Interviewer: The target is a GUN4-like domain-containing protein from an unclassified Nostoc.

Target sequence: MLNISNYQTVSTIDYTNLRGLLAKGKWQSADRETWELMSQALAKPRGSYIFSSDVEKIPCPDLQTIDHLWVNSSHGRFGFSVQTLIYKNVNGDYGIFCNQVGWYIYNYTSANSEFDFSLKAPIGHLPSRIWIGGSQPWRYPNALAIKLAACSIS

Starting binder: MKKKYYYVIVMKDSFTGEPIKIYVISTSDNKKDVIKNLPSEFDTSRIISIDQEEKQNKDYPSVFLD

A model of the two together, with the target as the first chain:
């Protein structure tokens, strides 16, 4: 007999600050806070690069919470699930995806000045990819799409 | 405990060939150790230069090396 209890990952991450920043439309601060919380969820030092290979390790409850906050605060304009839908709609073409979400294909460790932290930005523009590291940036939206599917996040 | 050293690595962008900066925090004062231990997600064959800096640039992500 399998023990009938379901084991759940217990999240200790405090989303209060991210929620407040998004509610106030502080998109740049919310973007930075999002990636700080991601580092915490991955047990990486504050300010760490996040690699595409780390994406599969993100706990589903944390990813769901972050996505929900971004989608709701932006009235469906921003969020990982919005980005993944765009990525799927372009059949996984990284160049077309970047063009549609307004990301420069050239700058994989890009400065904040390359992003539009306002509601005028293209749909799917945020969260940014500033904190995504490595020499193969096209791997990130693919890894994200796989992870969201594994977490049943649409 | 250990003193930290701050590095800026300039790498050639794989699409444009333009220089991009990667920031590293290490406990080693030896550039060869930094390169050797850089995560495999970075293509070290594209390194243009590595220089030590006086302080962390907190506006950017960093690679943390022990």
């Amino acid at each position: 007999m399998l023990n009938i209890s379901n084991y759940q990952t217990v999240s200790t991450i405090d989303y209060t600050n991210l929620r407040g920043l998004l509610a106030k439309g502080k998109w740049q601060s919310a973007d930075r806070e999002t990636w700080e919380l991601m580092s915490q969820a991955l047990a990486k030092p504050r300010g760490s690069y996040i690699f595409s290979s780390d994406v599969e390790k993100i706990p589903c409850p944390d990813l769901q919470t972050i996505d929900h906050l971004w989608v709701n605060s932006s009235h469906g304009r921003f969020g990982f699930s919005v980005q993944t839908l765009i990525y799927k709609n372009v059949n996984g073409d990284y160049g077309i995806f970047c063009n549609q979400v307004g990301w420069y294909i050239y700058n994989y460790t890009s400065a904040n000045s390359e992003f539009d932290f306002s509601l005028k930005a293209p749909i799917g523009h945020l969260p940014s990819r500033i904190w995504i590291g490595g020499s193969q940036p096209w791997r990130y939206p693919n890894a994200l799409a796989i992870k969201l599917a594994a977490c049943s996040i649409s | 405990m250990k003193k930290k050293y701050y590095y800026v690595i300039v790498m050639k962008d794989s699409f444009t060939g333009e220089p991009i900066k990667i920031y590293v925090i290490s406990t080693s004062d030896n550039k060869k150790d930094v390169i050797k231990n850089l995560p495999s997600e970075f293509d070290t064959s594209r390194i243009i230069s590595i220089d030590q800096e006086e302080k962390q640039n907190k506006d950017y992500p960093s690679v943390f090396l022990d």

Designer: However plausible they seem, all structures and binding effects here are computed, not measured.

Interviewer: The first trial pairs Phe15Met and Pro61Tyr in binder loops. Phe15 rests against the target's Tyr94, Tyr108, Pro137 and Trp138, and Pro61 against its Tyr49 and Trp131. Do these changes make the binder stickier?

Designer: No, far less sticky in the prediction, with no reliable pose. Losing either the aromatic ring or proline's rigidity could be responsible.

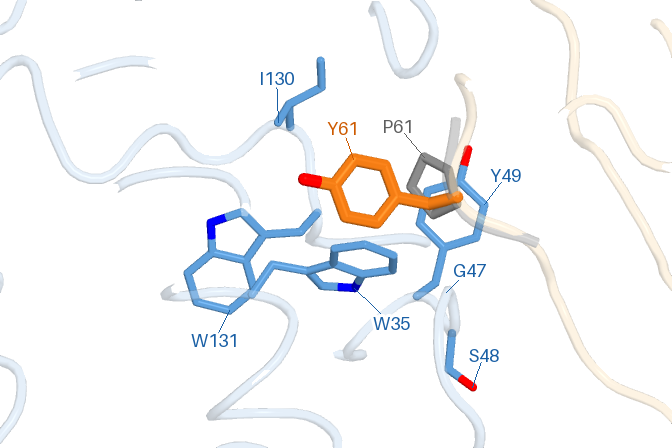
Pro61Tyr near the target's Tyr49 and Trp131, with the old side chain gray, the new one orange and target residues blue. Here and below, any dashes link polar atoms that lie close in one sampled model; the description keeps to bonds found in a majority of the models.

Interviewer: Tyr60 touches the target's Ala111, just before Pro61 in the loop. Does binding survive Tyr60Phe with Pro61Val intact?

Designer: No, predicted binding weakens sharply, and the binder's placement becomes uncertain. Valine is hydrophobic but cannot constrain the backbone like proline, though the missing tyrosine hydroxyl may also matter.

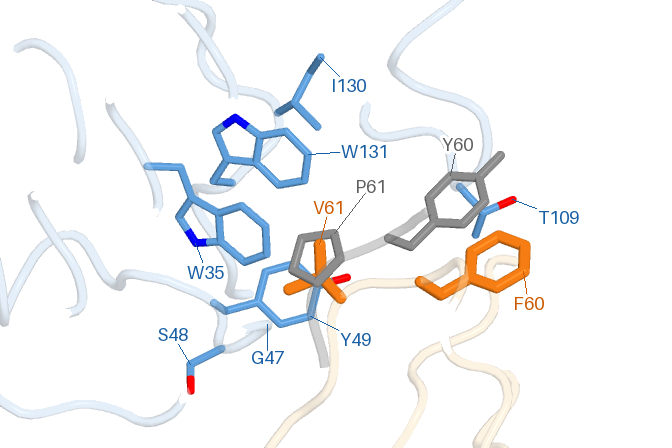
Pro61Val and Tyr60Phe with the target's Tyr49, Thr109 and Trp131.

Interviewer: Loop residue Ser62 makes backbone hydrogen bonds with the target's Gly47 and Tyr49. Does the binder bind better with Ser62Gly?

Designer: No, it is predicted to bind far worse, without a dependable pose. Glycine could make the same bonds, so I suspect its flexibility unsettles the shape they require.

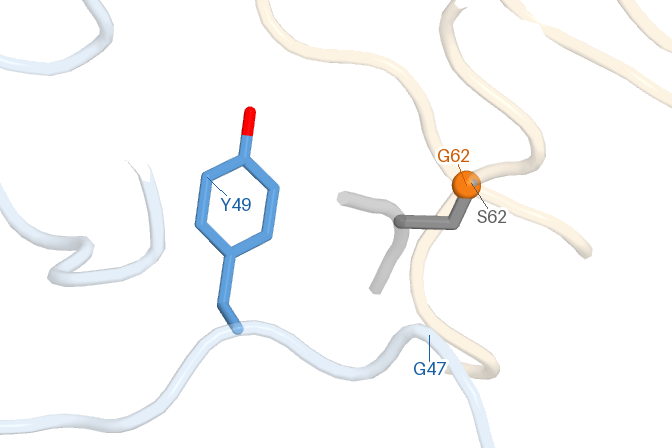
Ser62Gly laid onto the earlier pose, beside the target's Gly47 and Tyr49.

Interviewer: Glu41, in a loop, touches the target's Phe51, hydrogen-bonds to Ser53 and pairs backbones with Ser135. Strand residue Phe64 meets the target's Pro45 and Ser48. Can you tell me how binding shifts, if at all, with Glu41Ser plus Phe64Ile?

Designer: It shifts far downward in the prediction, leaving no trustworthy pose. Both side chains shrink, and either could be the cause.

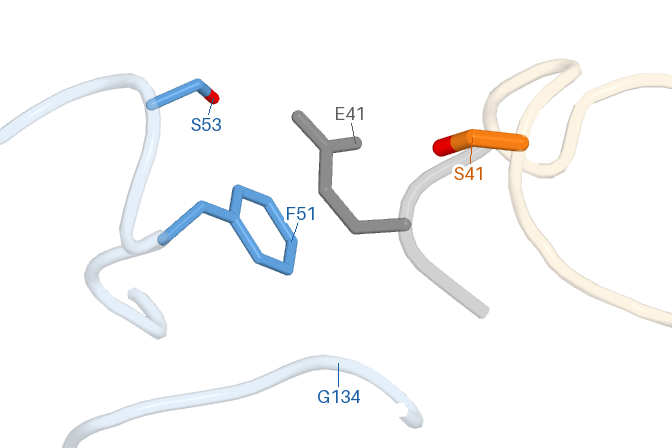
Glu41Ser laid onto the earlier pose, near the target's Phe51 and Ser53.

Interviewer: Does Glu41Ser alone, at that same site, make the binder stickier?

Designer: No, it is predicted to be far less sticky, again without a settled pose. This change suffices by itself, probably because serine lacks glutamate's reach and charge.

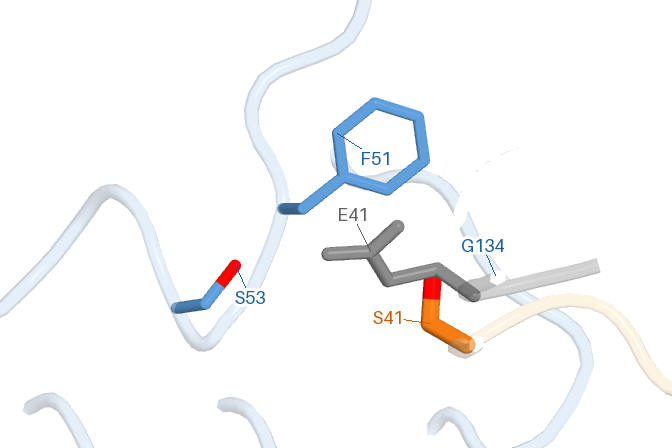
Glu41Ser with the target's Phe51, Ser53 and Gly134.

Interviewer: Loop residue Ser14 grazes the target's Tyr108, Ser135 and Trp138, while Pro61 lies against its Tyr49 and Trp131. Does binding survive Ser14Thr with Pro61Trp?

Designer: No, modelled binding weakens greatly, and no convincing complex forms. Replacing proline is a recurring suspect, but threonine may contribute.

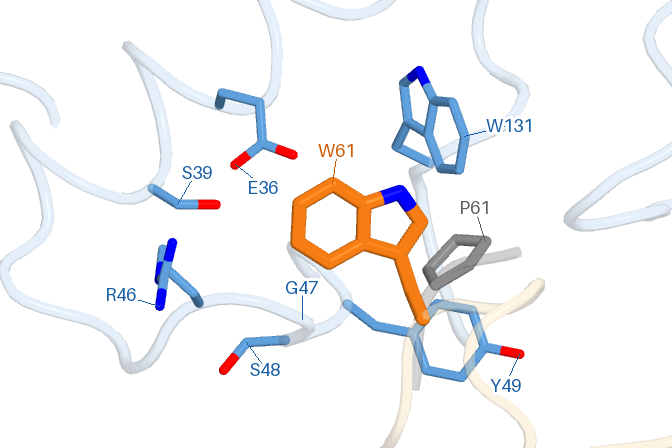
Pro61Trp near the target's Gly47, Tyr49 and Trp131.

Interviewer: On the binder's first two strands, Met11 brushes the target's Ser135 and Ile22 contacts its Tyr49. Is binding better with Met11Ile and Ile22Met?

Designer: Yes, predicted binding is better, and this becomes the incumbent. Ile11 still brushes Ser135, while Met22 touches both Tyr49 and the target's Gly133. The binder's Phe42 gives up those two contacts, its Ser14 gains hydrogen bonds to the target's Ser135 and Trp138, and its Thr16 meets the target's Ile105. Methionine's reach may help, but this trial cannot divide the credit.

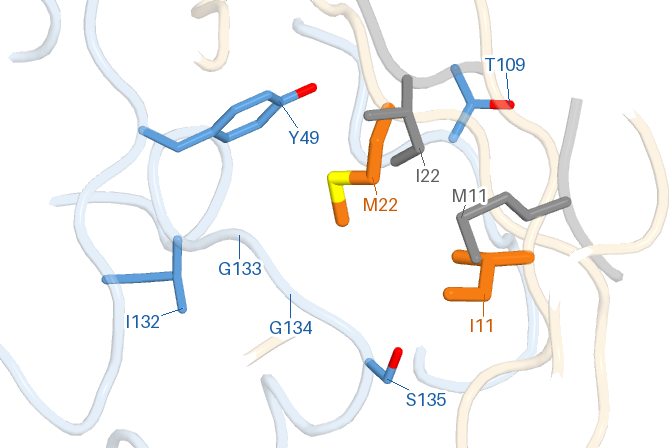
Ile22Met and Met11Ile with the target's Tyr49, Gly133 and Ser135.

Interviewer: How does binding shift with Ser62Asp, where the backbone pairs with the target's Gly47 and Tyr49?

Designer: The prediction shifts steeply downward, with no reliable pose. Aspartate's size or charge may disturb that close pairing.

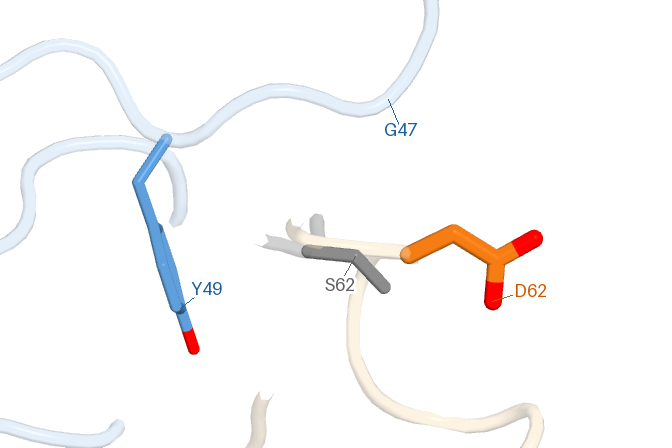
Ser62Asp beside the target's Gly47 and Tyr49.

Interviewer: Phe15 now sits against the target's Tyr94 and Trp138, and Phe64 against its Pro45 and Ser48. Do Phe15Tyr and Phe64Tyr make the binder stickier?

Designer: No, about equally sticky as modelled, so the incumbent stays. Tyr15 keeps both contacts. Tyr64 keeps Ser48 and trades Pro45 for a hydrogen bond to the target's Arg46 backbone. Both sites seem to accommodate a hydroxyl, without net gain.

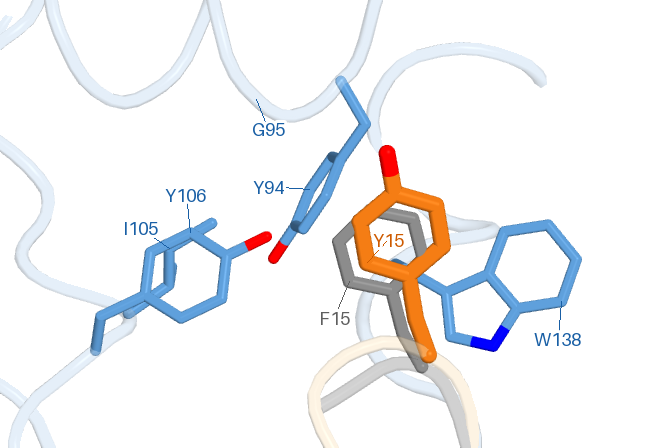
Phe15Tyr near the target's Tyr94, Ile105 and Trp138.

Interviewer: Strand residues Ile20 and Val63 contact the target's Tyr108 and Tyr49, respectively. Does binding survive Ile20Phe with Val63Trp intact?

Designer: No, predicted binding weakens. Phe20 leaves Tyr108 and only skims the target's Gly134 and Ser135. Trp63 keeps Tyr49 and adds the target's Phe51, which the binder's Pro39 loses. Binder Ser14 also loses its bonds to Ser135. The larger rings may displace useful contacts.

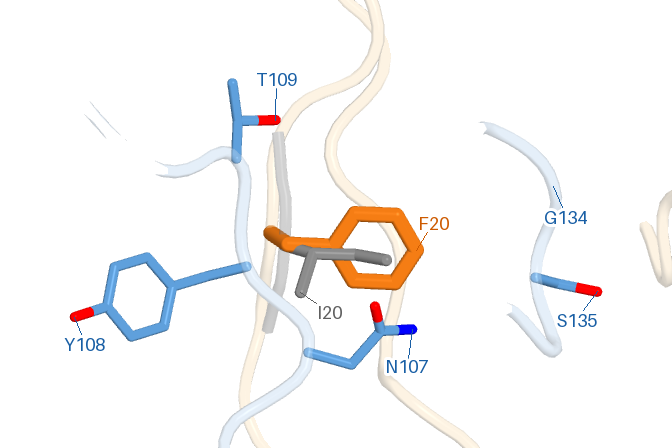
Ile20Phe near the target's Tyr108, Gly134 and Ser135.

Interviewer: Back at Glu41, which engages the target's Phe51, Ser53 and Ser135, is binding better with Glu41His?

Designer: No, far worse in the prediction, and the pose is unresolved. Histidine can hydrogen-bond, but its ring is probably a poor substitute for a flexible, acidic side chain.

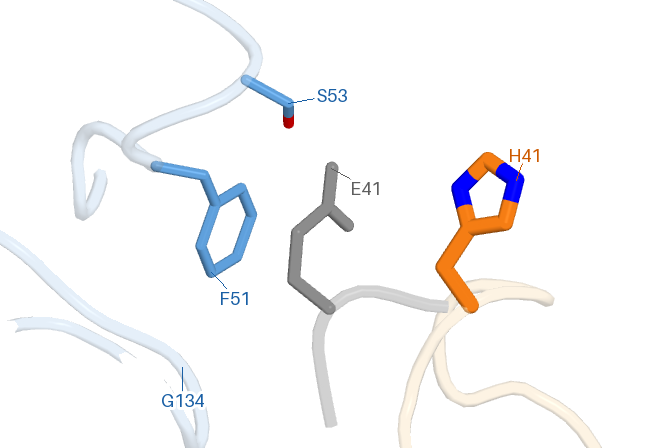
Glu41His laid onto the earlier pose, near the target's Phe51 and Ser53.

Interviewer: Val63 lies against the target's Tyr49. How does binding shift with Val63Asn?

Designer: Far downward, by prediction, with no credible pose. A polar amide likely suits that aromatic neighbour poorly, and asparagine favors strands less than valine does.

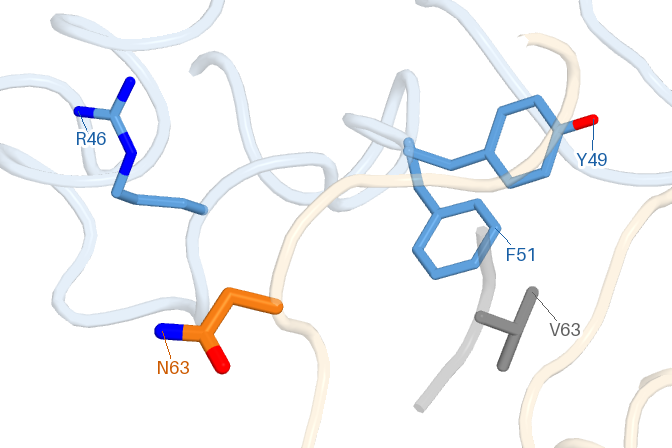
Val63Asn laid onto the earlier pose, near the target's Tyr49 and Phe51.

Interviewer: Met22 covers the target's Tyr49 and Gly133, and Glu41 reaches its Phe51, Ser53 and Ser135. Do Met22Ile and Glu41Asp make the binder stickier?

Designer: No, they are predicted to make it less sticky. Ile22 only grazes Tyr49. Asp41 keeps Phe51 and the Ser135 backbone bond but misses Ser53, and the binder's Ser14 loses bonds to the target's Ser135 and Trp138. Both replacements are shorter, so either may cost reach. A pose persists, hinting that acidity helps at position 41.

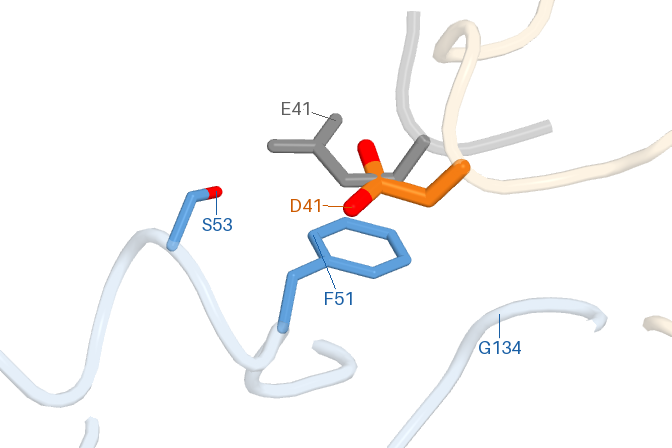
Glu41Asp with the target's Phe51, Ser53 and Gly134.

Interviewer: Ile20 touches the target's Tyr108, and Pro61 its Tyr49 and Trp131. Does binding survive Ile20Lys with Pro61Tyr?

Designer: No, computed binding weakens drastically, leaving no dependable pose. Lysine puts charge into a hydrophobic contact, and proline is gone again. Every Pro61 replacement so far fares badly, though always alongside another change.

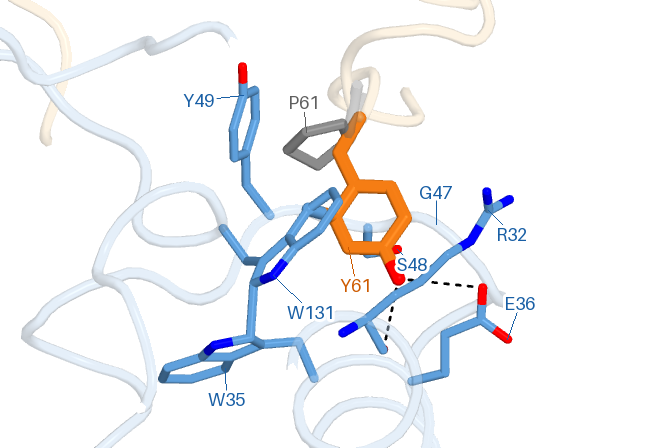
Pro61Tyr near the target's Arg32, Tyr49 and Trp131.

Interviewer: Is binding better with Phe15Leu, where the ring meets the target's Tyr94 and Trp138?

Designer: No, it is predicted to be about the same, and the incumbent remains. Leu15 keeps both contacts, although the binder's Ile20 loses the target's Tyr108. Hydrophobic bulk seems sufficient, which points suspicion in the first trial toward Pro61Tyr.

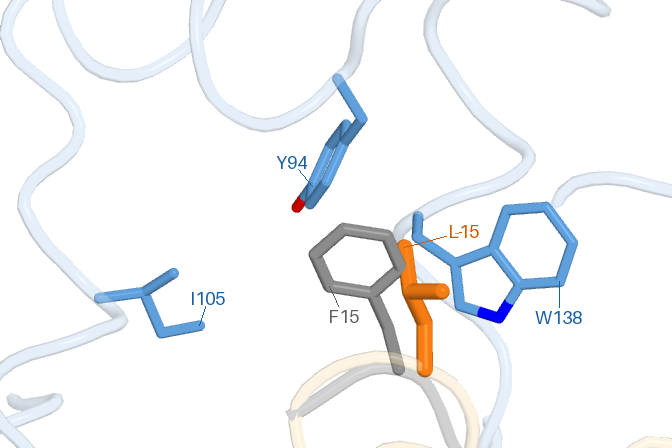
Phe15Leu with the target's Tyr94, Ile105 and Trp138.

Interviewer: Strand residue Tyr23 makes a backbone hydrogen bond to the target's Tyr49, and Ser62 pairs with its Gly47 and Tyr49. How does binding shift with Tyr23Arg plus Ser62Asp?

Designer: It shifts downward in the prediction. Arg23 keeps its bond, while Asp62 swaps the backbone pairing for a salt bridge with the target's Arg32. The binder's Pro61 loses Tyr49, and its Phe64 loses the target's Pro45. The bridge apparently cannot compensate. Arg23 seems to soften the penalty of Ser62Asp alone, but the contacts don't show why.

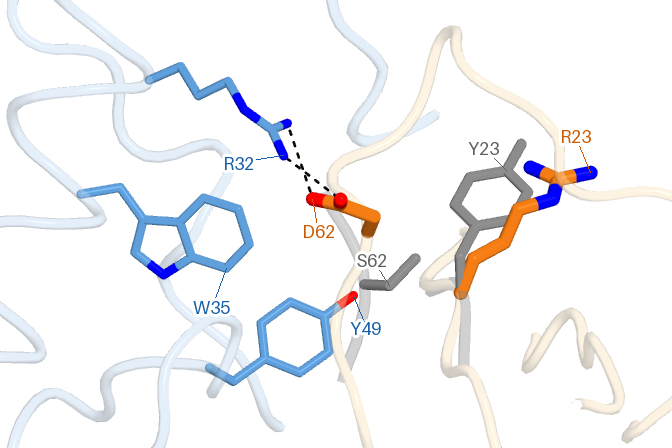
Ser62Asp and Tyr23Arg near the target's Arg32 and Tyr49, with the old binder laid onto the new pose.

Interviewer: Glu41 engages the target's Phe51, Ser53 and Ser135, and Ser62 its Gly47 and Tyr49. Do Glu41Thr and Ser62His make the binder stickier?

Designer: No, far less sticky as predicted, with no clear pose. Threonine lacks the acid and histidine may crowd the backbone pairing, so either could explain it.

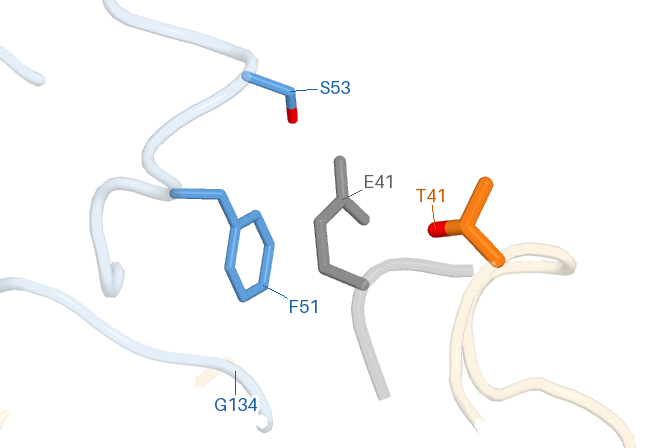
Glu41Thr laid onto the earlier pose, near the target's Phe51 and Ser53.

Interviewer: Ser14 pairs backbones with the target's Ser135, and its side chain hydrogen-bonds to that residue and Trp138. Does binding survive Ser14Gly intact?

Designer: Yes, and predicted binding improves, making this the incumbent. Gly14 keeps only the backbone bond, while the binder's Phe15 gains the target's Gly95. Perhaps glycine lets the loop settle closer, outweighing the lost side-chain bonds.

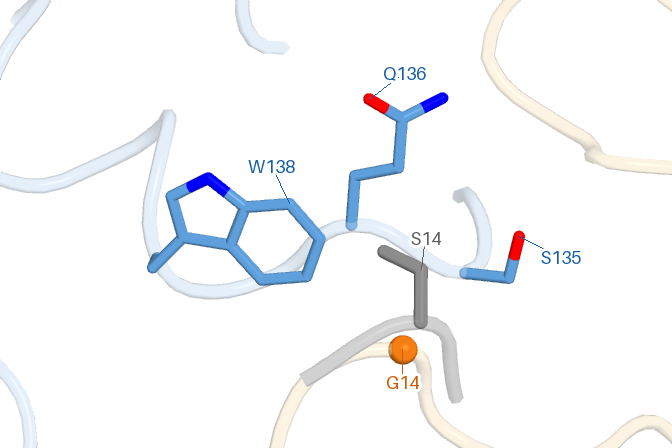
Ser14Gly beside the target's Ser135, Gln136 and Trp138.

Interviewer: Met22 now spans the target's Tyr49, Gly133 and Gly134. Is binding better with Met22Ile alone?

Designer: No, far worse in the prediction. Ile22 retains only Tyr49. The binder's Phe42 picks up Tyr49 and Gly133, but its Ile11 and Gly14 lose the target's Ser135, and its Asp13 loses Pro137. Long, unbranched methionine probably fits against the glycines in a way that keeps neighbouring contacts aligned.

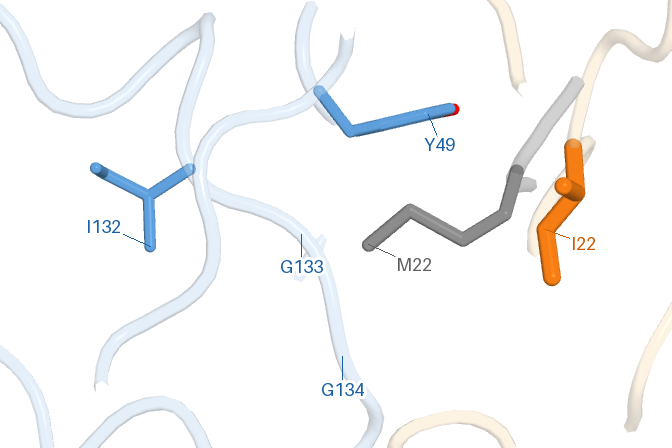
Met22Ile with the target's Tyr49, Gly133 and Gly134.

Interviewer: Which design is best overall?

Designer: The one carrying Met11Ile, Ser14Gly and Ile22Met. It is predicted to bind far better than the start, with a confidently modelled interface.

Final binder: MKKKYYYVIVIKDGFTGEPIKMYVISTSDNKKDVIKNLPSEFDTSRIISIDQEEKQNKDYPSVFLD

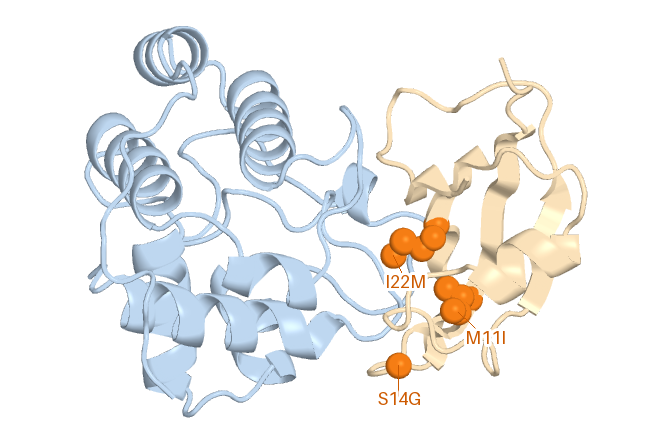
The final complex, with the target pale blue, the binder pale orange and side chains that differ from the start as orange spheres.

Interviewer: What does this target want from a binder?

Designer: The predictions favor close backbone pairing with two target loops, supported by hydrophobic packing. At the target's Gly133 to Ser135, they favor a small, flexible glycine at binder position 14 and a long methionine at 22. Glutamate at 41 links the target's Phe51, Ser53 and Ser135. Ile11 comes along, but its own contribution is untested.

At the target's Gly47 to Tyr49, they favor serine at binder position 62, a compact hydrophobe at 63 and probably proline at 61. Position 15 accepts phenylalanine, tyrosine or leucine against the target's Tyr94 and Trp138, and 64 appears to accept phenylalanine or tyrosine.

They disfavor removing the acid at 41, replacing Ser62, putting a polar amide at 63, shortening Met22 to isoleucine, and enlarging 20 and 63 together. A new salt bridge or extra aromatic contact is not expected to pay if it costs the backbone pairing.